# Nanobody substitutions against a Caldilineaceae phosphatase family protein

The target was a low molecular weight phosphatase family protein from unclassified Caldilineaceae.

Target sequence: MHSSPAAPPAVLFVCTLNYYRSRFAHLYFNHLAKGTGLRAESRGLVVDRSRMQGMSYYAGQALQVVGVDVTEGDKRDPVQLTELDIRQAGRLIALCRSEHEPVVAARFPAYWDRFEYWDVLDIDARHTNAALGRDCRRQVERLWMDLRRDIGIG

Starting nanobody, numbered sequentially along the chain: QVQLQESGGGLVQAGGSLRLSCTTSGLTSRILTLSWFRQAPGEEREFVGAIRWRSGSTDYADSVKGRFTISRDNAKNTFYLQMNSLKTEDTAVYYCAASSFVNGAREAFVRYWGQGTQVTVSS

Computed backbone of the complex, before any changes:
């Protein structure tokens, strides 16, 4: 249960593991865009299912703070980014330029100009779940407001 | 507001060449892709090719690769579709399109359309 059945996503959010940041962005975008026909998905650049299964507990908590009702299907395992994903998605957003741009250049050099980059830093000893949620939330909301304005959702 | 206007359509013999123009106005920094689509009578509109606005990179449908080329002239706010080695199957109304998505191949991602220009390839 990891591929889109009918249409490719309008937005594809990408982080390294597809465990926290890209999962939050993906589900929050879909919450904001409910009923509009726009849909997001998420992928990881370097997924390791032997170490990471499901979705970060803390991503779930951050989503609850913003009113997202996380379903059991939403807690699926991380999914590796493929070339097909890149070709089909409407927009591709890698959440942290300093972390992700070098990996994209190494793994997908032909698609260098397909990615947009944000500056949502990974959670580590200096970031809290609240700070990560705020940073990611702000960027998703900005994207949503731009898309509403620029493309006339409908 | 973004406006697109096609020109250059007409009648051409198979094996011939034709260049379409799309004059643009009002493009914002949020427009990421300019594209060409075409629609034959009774068919769905189909992707022909796209140019990514900032990089200049192009993509083409398999049916036209090697025969069609997209280019642009920023001084004239115009982008072009050069069609060579035309076949009768290329007969269609050709539309230029603009999108705020980097994937310009999906009609669902297009926000702005031109009015279309007829290309007829006779045998």
């Amino acid at each position: 249960m990891h591929s889109s059945p009918a249409a490719p996503p309008a937005v594809l959010f990408v982080c390294t593991l597809n465990y926290y940041r890209s999962r939050f962005a993906h589900l929050y975008f879909n919450h904001l865009a409910k009923g509009t026909g726009l849909r997001a998905e998420s992928r990881g650049l370097v997924v390791d299912r032997s170490r990471m299964q499901g979705m970060s507990y803390y991503a779930g908590q951050a989503l609850q703070v913003v009113g997202v009702d996380v379903t059991e299907g939403d807690k699926r395992d991380p999914v590796q980014l493929t070339e097909l994903d890149i070709r089909q998605a409407g927009r591709l957003i890698a959440l942290c330029r300093s972390e992700h741009e070098p990996v994209v250049a190494a793994r997908f050099p032909a698609y260098w100009d397909r990615f947009e980059y944000w500056d949502v830093l990974d959670i580590d000893a200096r970031h809290t779940n609240a700070a990560l949620g705020r940073d990611c939330r702000r960027q998703v909301e900005r994207l949503w407001m731009d898309l509403r304005r620029d493309i006339g959702i409908g | 507001q973004v406006q697109l206007q096609e020109s250059g359509g007409g009648l051409v013999q198979a094996g011939g060449s034709l260049r379409l123009s799309c004059t643009t106005s009002g493009l914002t920094s949020r427009i990421l892709t300019l594209s060409w689509f075409r629609q034959a009578p009774g068919e769905e509109r189909e992707f022909v090719g796209a140019i990514r606005w900032r990089s200049g990179s192009t993509d083409y449908a398999d049916s036209v690769k090697g025969r069609f080329t997209i280019s642009r002239d920023n001084a004239k706010n115009t982008f072009y579709l050069q069609m060579n080695s035309l076949k009768t199957e290329d007969t269609a109304v050709y539309y230029c399109a603009a999108s705020s998505f980097v994937n310009g191949a999906r009609e669902a991602f297009v926000r702005y359309w031109g009015q279309g220009t007829q290309v007829t390839v006779s045998s």

Nothing here was measured: all structures and effects on binding came from computational prediction.

## CDR3 near the target's G90 and D150

The first mutant was F109D/Y112M, both in the binder's CDR3, and the takeaway was that predicted binding deteriorated sharply. F109 had rested against the target's A10 and G90, while binder Y112 only grazed target D150. The mutant could not be placed reliably, so its contacts were unknown. A carboxylate is costly to bury against alanine and glycine, which made F109D a plausible cause, though the pair did not isolate it. The starting design remained the running best.

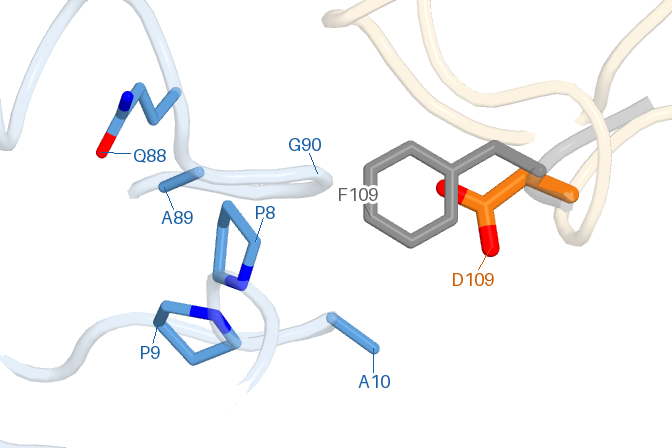
F109D near target A10 and G90, with the old side chain in gray, the new one in orange and target residues in blue. Each close-up shows one of several predicted models, with close polar atoms joined by dashes; the discussion ignores those that don't recur across predictions.

With R111K, also in CDR3, the complex was likely about as tight as with the running best. The arginine had lain against target D150 and I151 and hydrogen-bonded to their backbones, whereas lysine kept only a contact with D150. Elsewhere, binder R106 gained a hydrogen bond to the backbone of target P8, and binder R30 lost its salt bridge to target D146. The arginine's hydrogen bonds seemed dispensable, but with no gain, R111 stayed.

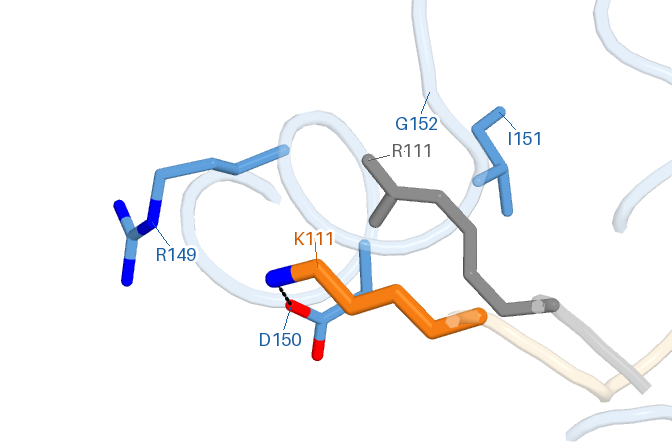
R111K beside target D150 and I151.

F101Q in CDR3 was predicted to be strongly unfavorable. The phenyl ring had sat among the target's A10, G90, R91 and L147, and with glutamine there was no trustworthy model of the complex. A polar amide probably made a poor replacement on this largely nonpolar patch, so F101 was kept.

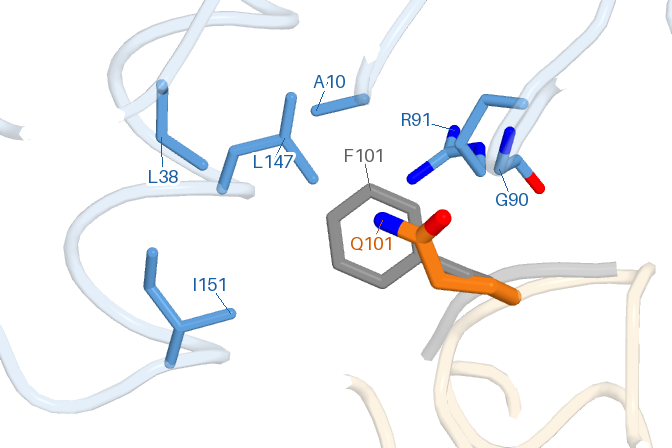
F101Q among target A10, G90, R91 and L147.

## CDR1, CDR2 and the target's charged patches

The takeaway for R30L, in CDR1, was that predicted binding held steady. R30 had formed salt bridges with D146 and D150 on a target helix, but it also sat near the like charge of target R149. Leucine still touched both aspartates, while binder F101 lost contact with target L147. Removing attraction and repulsion together may have roughly canceled out. The substitution was not carried forward.

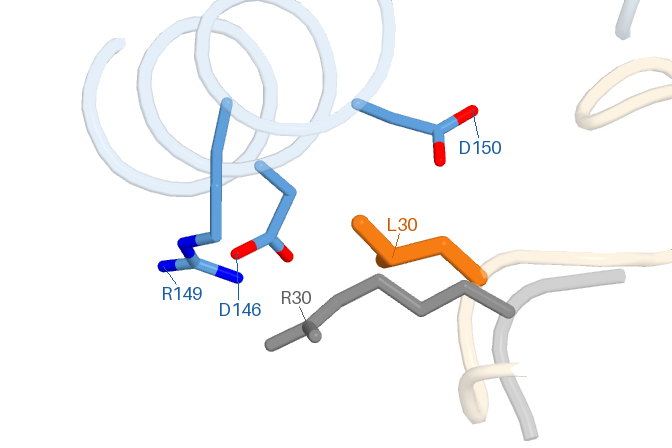
R30L facing target D146, R149 and D150.

The complex bearing R52I, in CDR2, was likely tighter than with the running best. R52 had made a salt bridge with target D113 while crowding the positive charge of target R114. Isoleucine only brushed those two loop residues, and binder R30 lost its salt bridge to target D146. Relief of repulsion from R114 could have contributed, as could the way a branched side chain supported CDR2. This mutant became the running best.

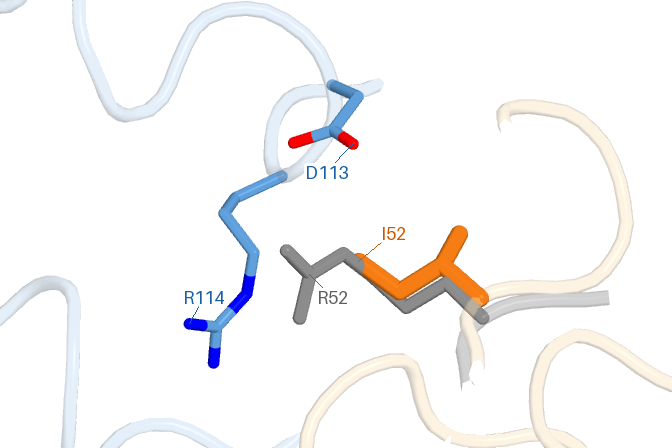
R52I next to target D113 and R114.

L32F/R106G, spanning CDR1 and CDR3, was very unfavorable in the prediction and was dropped. Phenylalanine at 32 leaned on target R91, as leucine had. R106 had made glancing contacts with target P8 and Q88, and glycine made no lasting ones. Binder F109 picked up target P8, while F101 lost a contact it had acquired with target I151. These small shifts did not explain so large a loss. Extra bulk at 32 or extra flexibility at 106 were both possible causes.

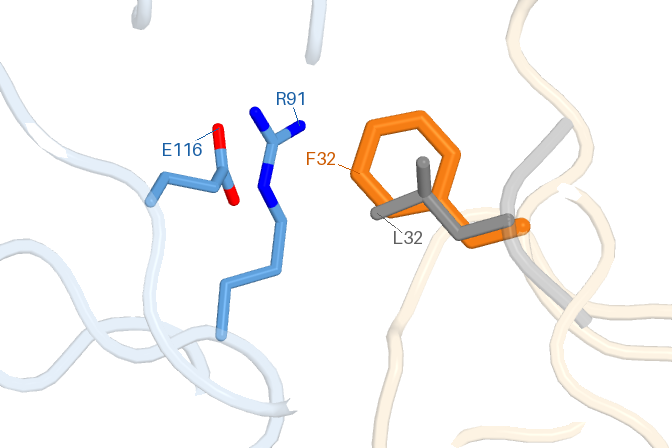
L32F near target R91 and E116.

For R30Y in CDR1, the takeaway was that predicted binding deteriorated. Tyrosine lay against target R149 and D150, giving up the arginine's contact with D146 and its salt bridge to D150. Binder S100 gained a hydrogen bond to D150, but binder F101 and R111 both lost contact with target I151. Since leucine had been tolerated here in the starting design, charge loss alone was an unlikely explanation; the large ring may have disturbed the neighboring CDR3 contacts. R30 stayed.

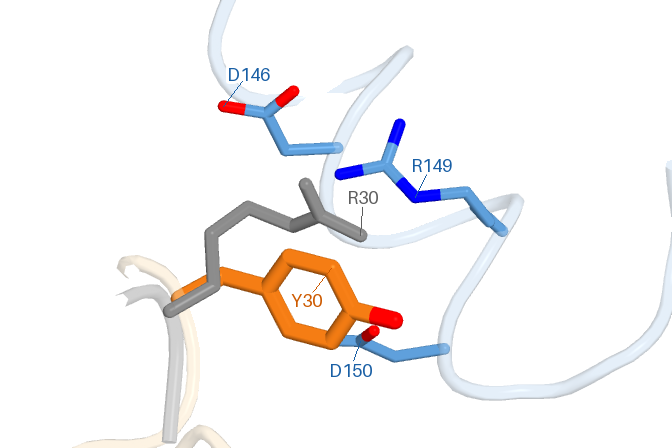
R30Y beside target D146, R149 and D150.

## The middle of CDR3 and its CDR2 neighbors

With F101L/V102I in CDR3, the complex was likely no different in strength from the running best, which was retained. Leucine kept target G90 and R91 but lost the ring's contacts with A10, L147 and I151. Isoleucine preserved both of valine's interactions, a main-chain hydrogen bond with target G90 and contact with target R114. Binder F109 shifted from target A10 and G90 to L38 and I151, binder R106 bonded to the backbone of target P9, and binder N103 lost some contact with G90. The repositioned F109 may have compensated for the smaller side chain at 101.

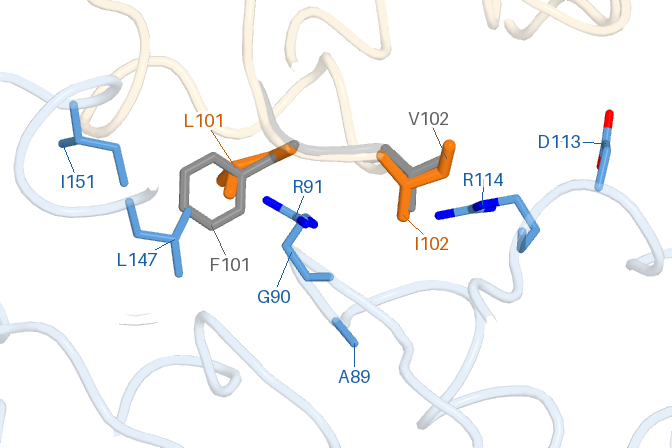
F101L/V102I around target G90, R91, R114, L147 and I151.

D59Q/S100P was predicted to be favorable and became the running best. D59, in CDR2, had paired with target R114 in the starting design, but by now it had no persistent target contact, and neither did glutamine. In CDR3, proline sat against target D150 just as serine had. Binder F109 added target A89, and F101 lost target I151. Proline restricts the backbone and might have held CDR3 in a suitable shape, though neither substitution could be credited alone.

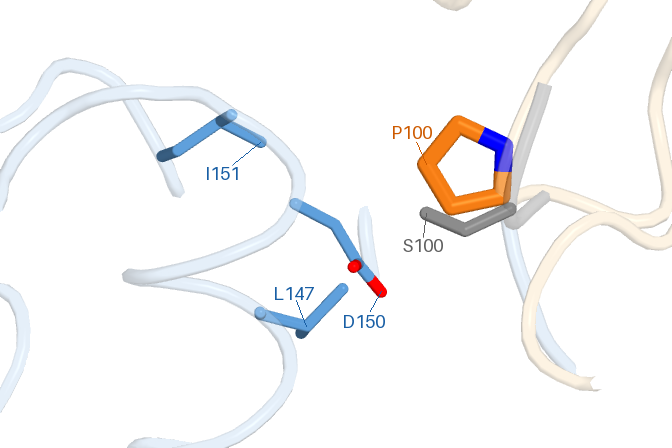
S100P near target L147, D150 and I151.

The takeaway for I52L/P100L was a steep drop in predicted binding. Leucine at 52 in CDR2 made fuller contact with target D113 than isoleucine had, and leucine at 100 in CDR3 still met target D150. However, binder N103 lost its hydrogen bond to the backbone of target A89, and F109 lost A89 too. Both substitutions loosened backbone constraints, so loop shape was a reasonable suspect, but their effects could not be separated. I52 and P100 stayed.

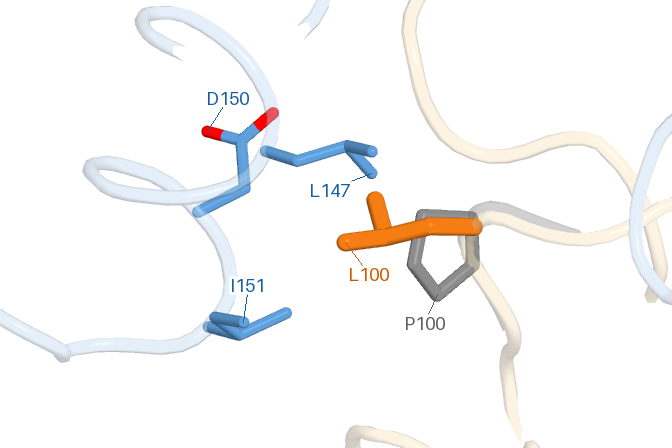
P100L near target L147, D150 and I151.

The complex bearing S55P/N103P was likely far looser than with the running best. S55, in CDR2, had nestled against target W112 and D113 and hydrogen-bonded to D113. N103, in CDR3, had bonded to the backbones of target R87, Q88 and A89 and paired main chain to main chain with G90. No dependable binding mode emerged for the mutant, which was discarded. Proline has neither a polar side chain nor a backbone NH, so it could have broken either set of bonds.

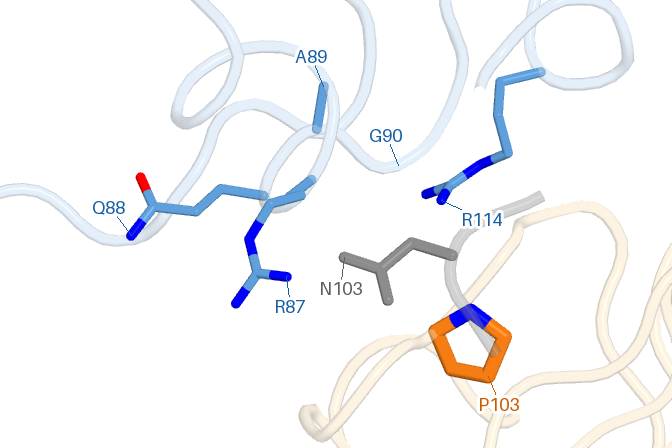
N103P near target R87, Q88, A89 and G90, with the mutant laid onto the earlier design's pose.

F109Q in CDR3 was predicted to be highly unfavorable. The ring had covered target A10, A89 and G90, whereas glutamine only skimmed A10 and G90. Binder N103 also lost its hydrogen bonds to target A89 and G90, along with its other contact with G90. This suggested that F109 both covered nonpolar surface and braced the loop's backbone pairing, consistent with the earlier mutant containing F109D. F109 was retained.

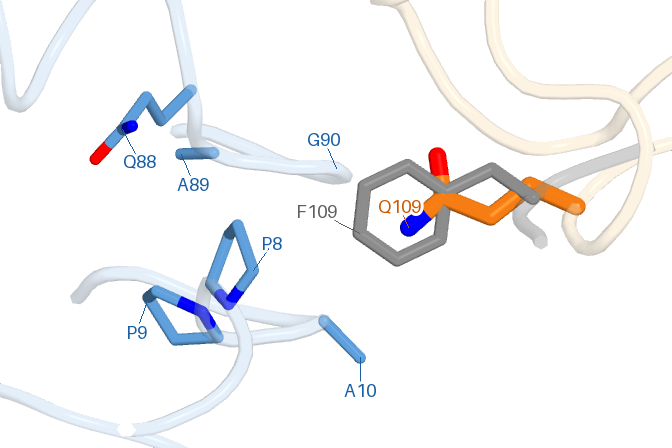
F109Q over target A10, A89 and G90.

## The target's D113 loop and the CDR3 surface

For R54Y/S57G in CDR2, the takeaway was weaker predicted binding. R54 had only grazed target D113 and F115, while tyrosine settled against D113 and hydrogen-bonded to its backbone. Glycine, however, gave up the hydrogen bond from S57 to D113. Binder P100 gained a backbone hydrogen bond to target R91 and contact with L147, binder Y112 bonded to target D150, and binder R30 lost contact with D150. The serine hydroxyl may have been worth more than these additions, although the tyrosine could also have been responsible. Neither was kept.

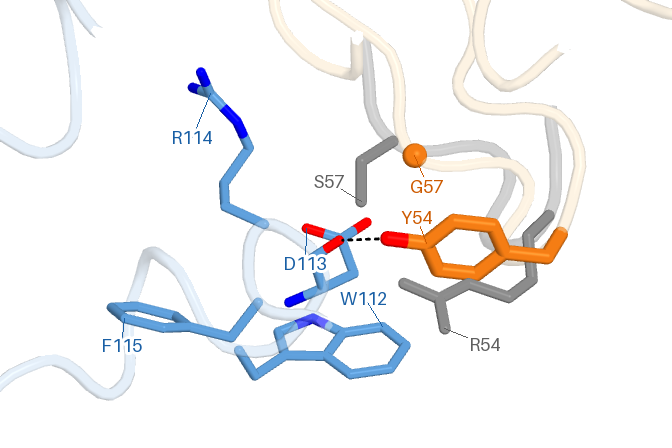
R54Y/S57G beside target W112, D113, R114 and F115.

With F101M in CDR3, the complex was likely looser than with the running best, so F101 stayed. Methionine reached the same target residues as phenylalanine (A10, G90, R91 and L147), and binder P100 even added target I151. Contacts alone therefore did not explain the loss. A flexible chain may have filled the site less well than a ring or the branched leucine, which had been tolerated alongside V102I.

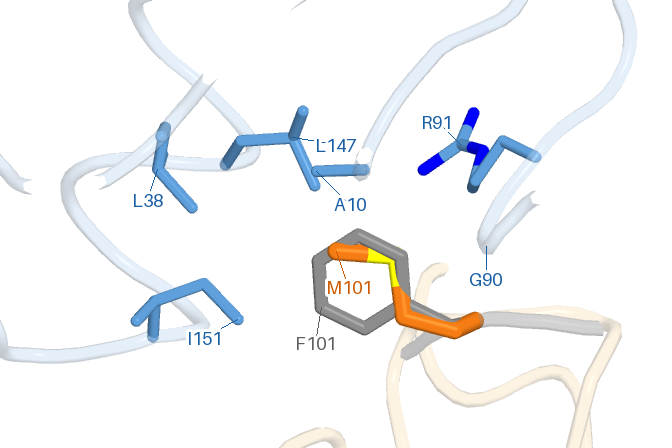
F101M among target A10, G90, R91 and L147.

R54K/R106N was favorable in the prediction and became the running best. In CDR2, lysine gave up the arginine's faint contacts with target D113 and F115. In CDR3, asparagine only brushed target P8, against which arginine had rested. Binder F101 regained target I151, while N103 lost its bond to the backbone of target A89. Trimming two long peripheral side chains may have let the core settle, but the contacts offered no clear cause and did not single out either substitution.

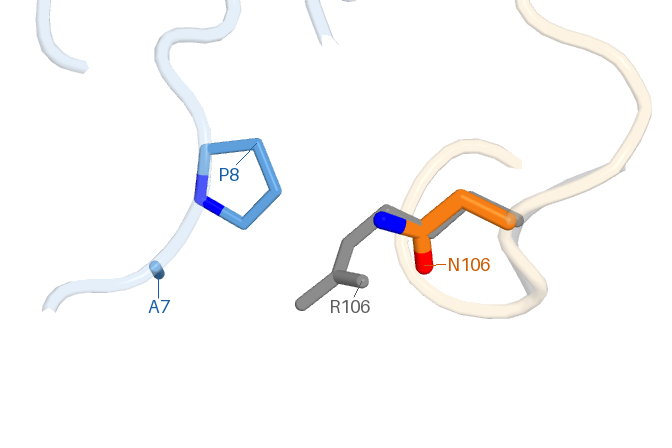
R106N near target A7 and P8.

The takeaway for R111I in CDR3 was that predicted binding stayed about level. Isoleucine kept contact with target I151 but lost target D150 and the arginine's hydrogen bonds to both backbones. Binder Y112 formed a bond to the D150 backbone instead. Together with R111K, this suggested that the position required neither arginine nor a positive charge. The running best was unchanged.

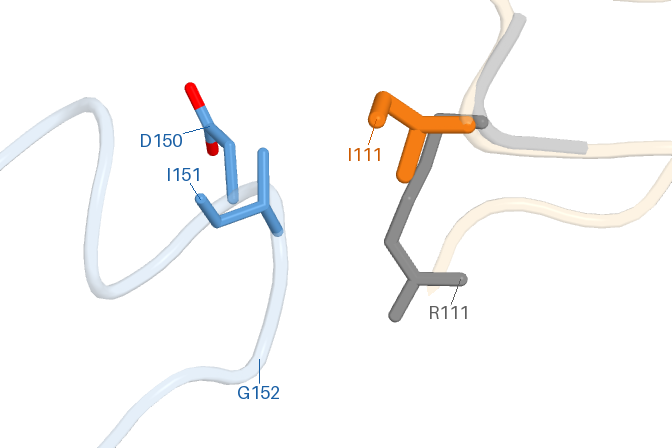
R111I beside target D150, I151 and G152.

The complex bearing S55E in CDR2 was likely much looser than with the running best. Serine had touched target W112 and D113 and hydrogen-bonded to D113, whereas glutamate kept only a contact with D113. Replacing a small hydrogen-bond donor with a larger, negative side chain next to an aspartate probably added repulsion as well as removing the bond. S55 stayed.

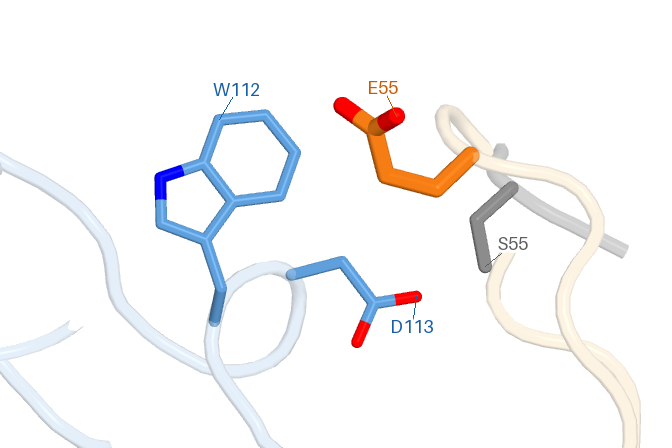
S55E next to target W112 and D113.

## The whole interface

The best design overall carried R52I/R54K/D59Q/S100P/R106N. It was predicted to bind far better than the starting nanobody, with a confidently modelled interface.

Final sequence: QVQLQESGGGLVQAGGSLRLSCTTSGLTSRILTLSWFRQAPGEEREFVGAIIWKSGSTQYADSVKGRFTISRDNAKNTFYLQMNSLKTEDTAVYYCAASPFVNGANEAFVRYWGQGTQVTVSS

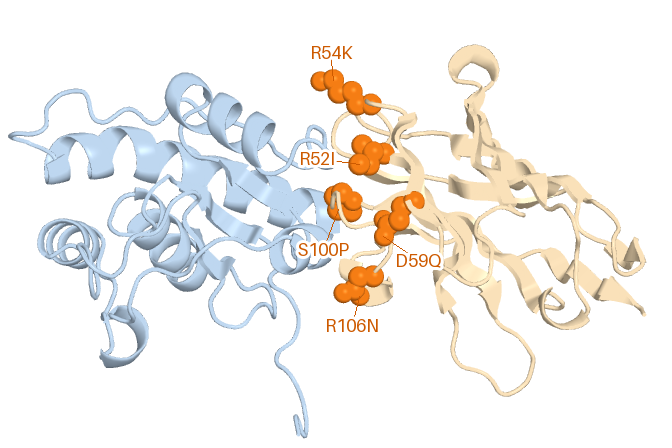
The final complex, with the target in pale blue, the binder in pale orange and side chains that differ from the start as orange spheres.

The predictions favored a nonpolar CDR3 core, with binder F101 on target A10, G90, R91, L147 and I151, and F109 on A10, A89 and G90. Phenylalanine suited both positions, although leucine at 101 was tolerated together with V102I. Between the rings, binder V102 and N103 paired with the backbone of target G90, and N103 also bonded to the backbones of R87 and Q88. In CDR2, the models favored small hydroxyl side chains facing target D113, clearly at 55 and more tentatively at 57.

Around that core, isoleucine was preferred to arginine at binder position 52, near target R114. Q59 with P100, and K54 with N106, were favored as pairs. Binder positions 30 and 111 tolerated losing their charge to an aliphatic side chain. The predictions argued against polar replacements for either phenylalanine, methionine at 101, tyrosine at 30, an acid at 55, and prolines at 55 and 103 together.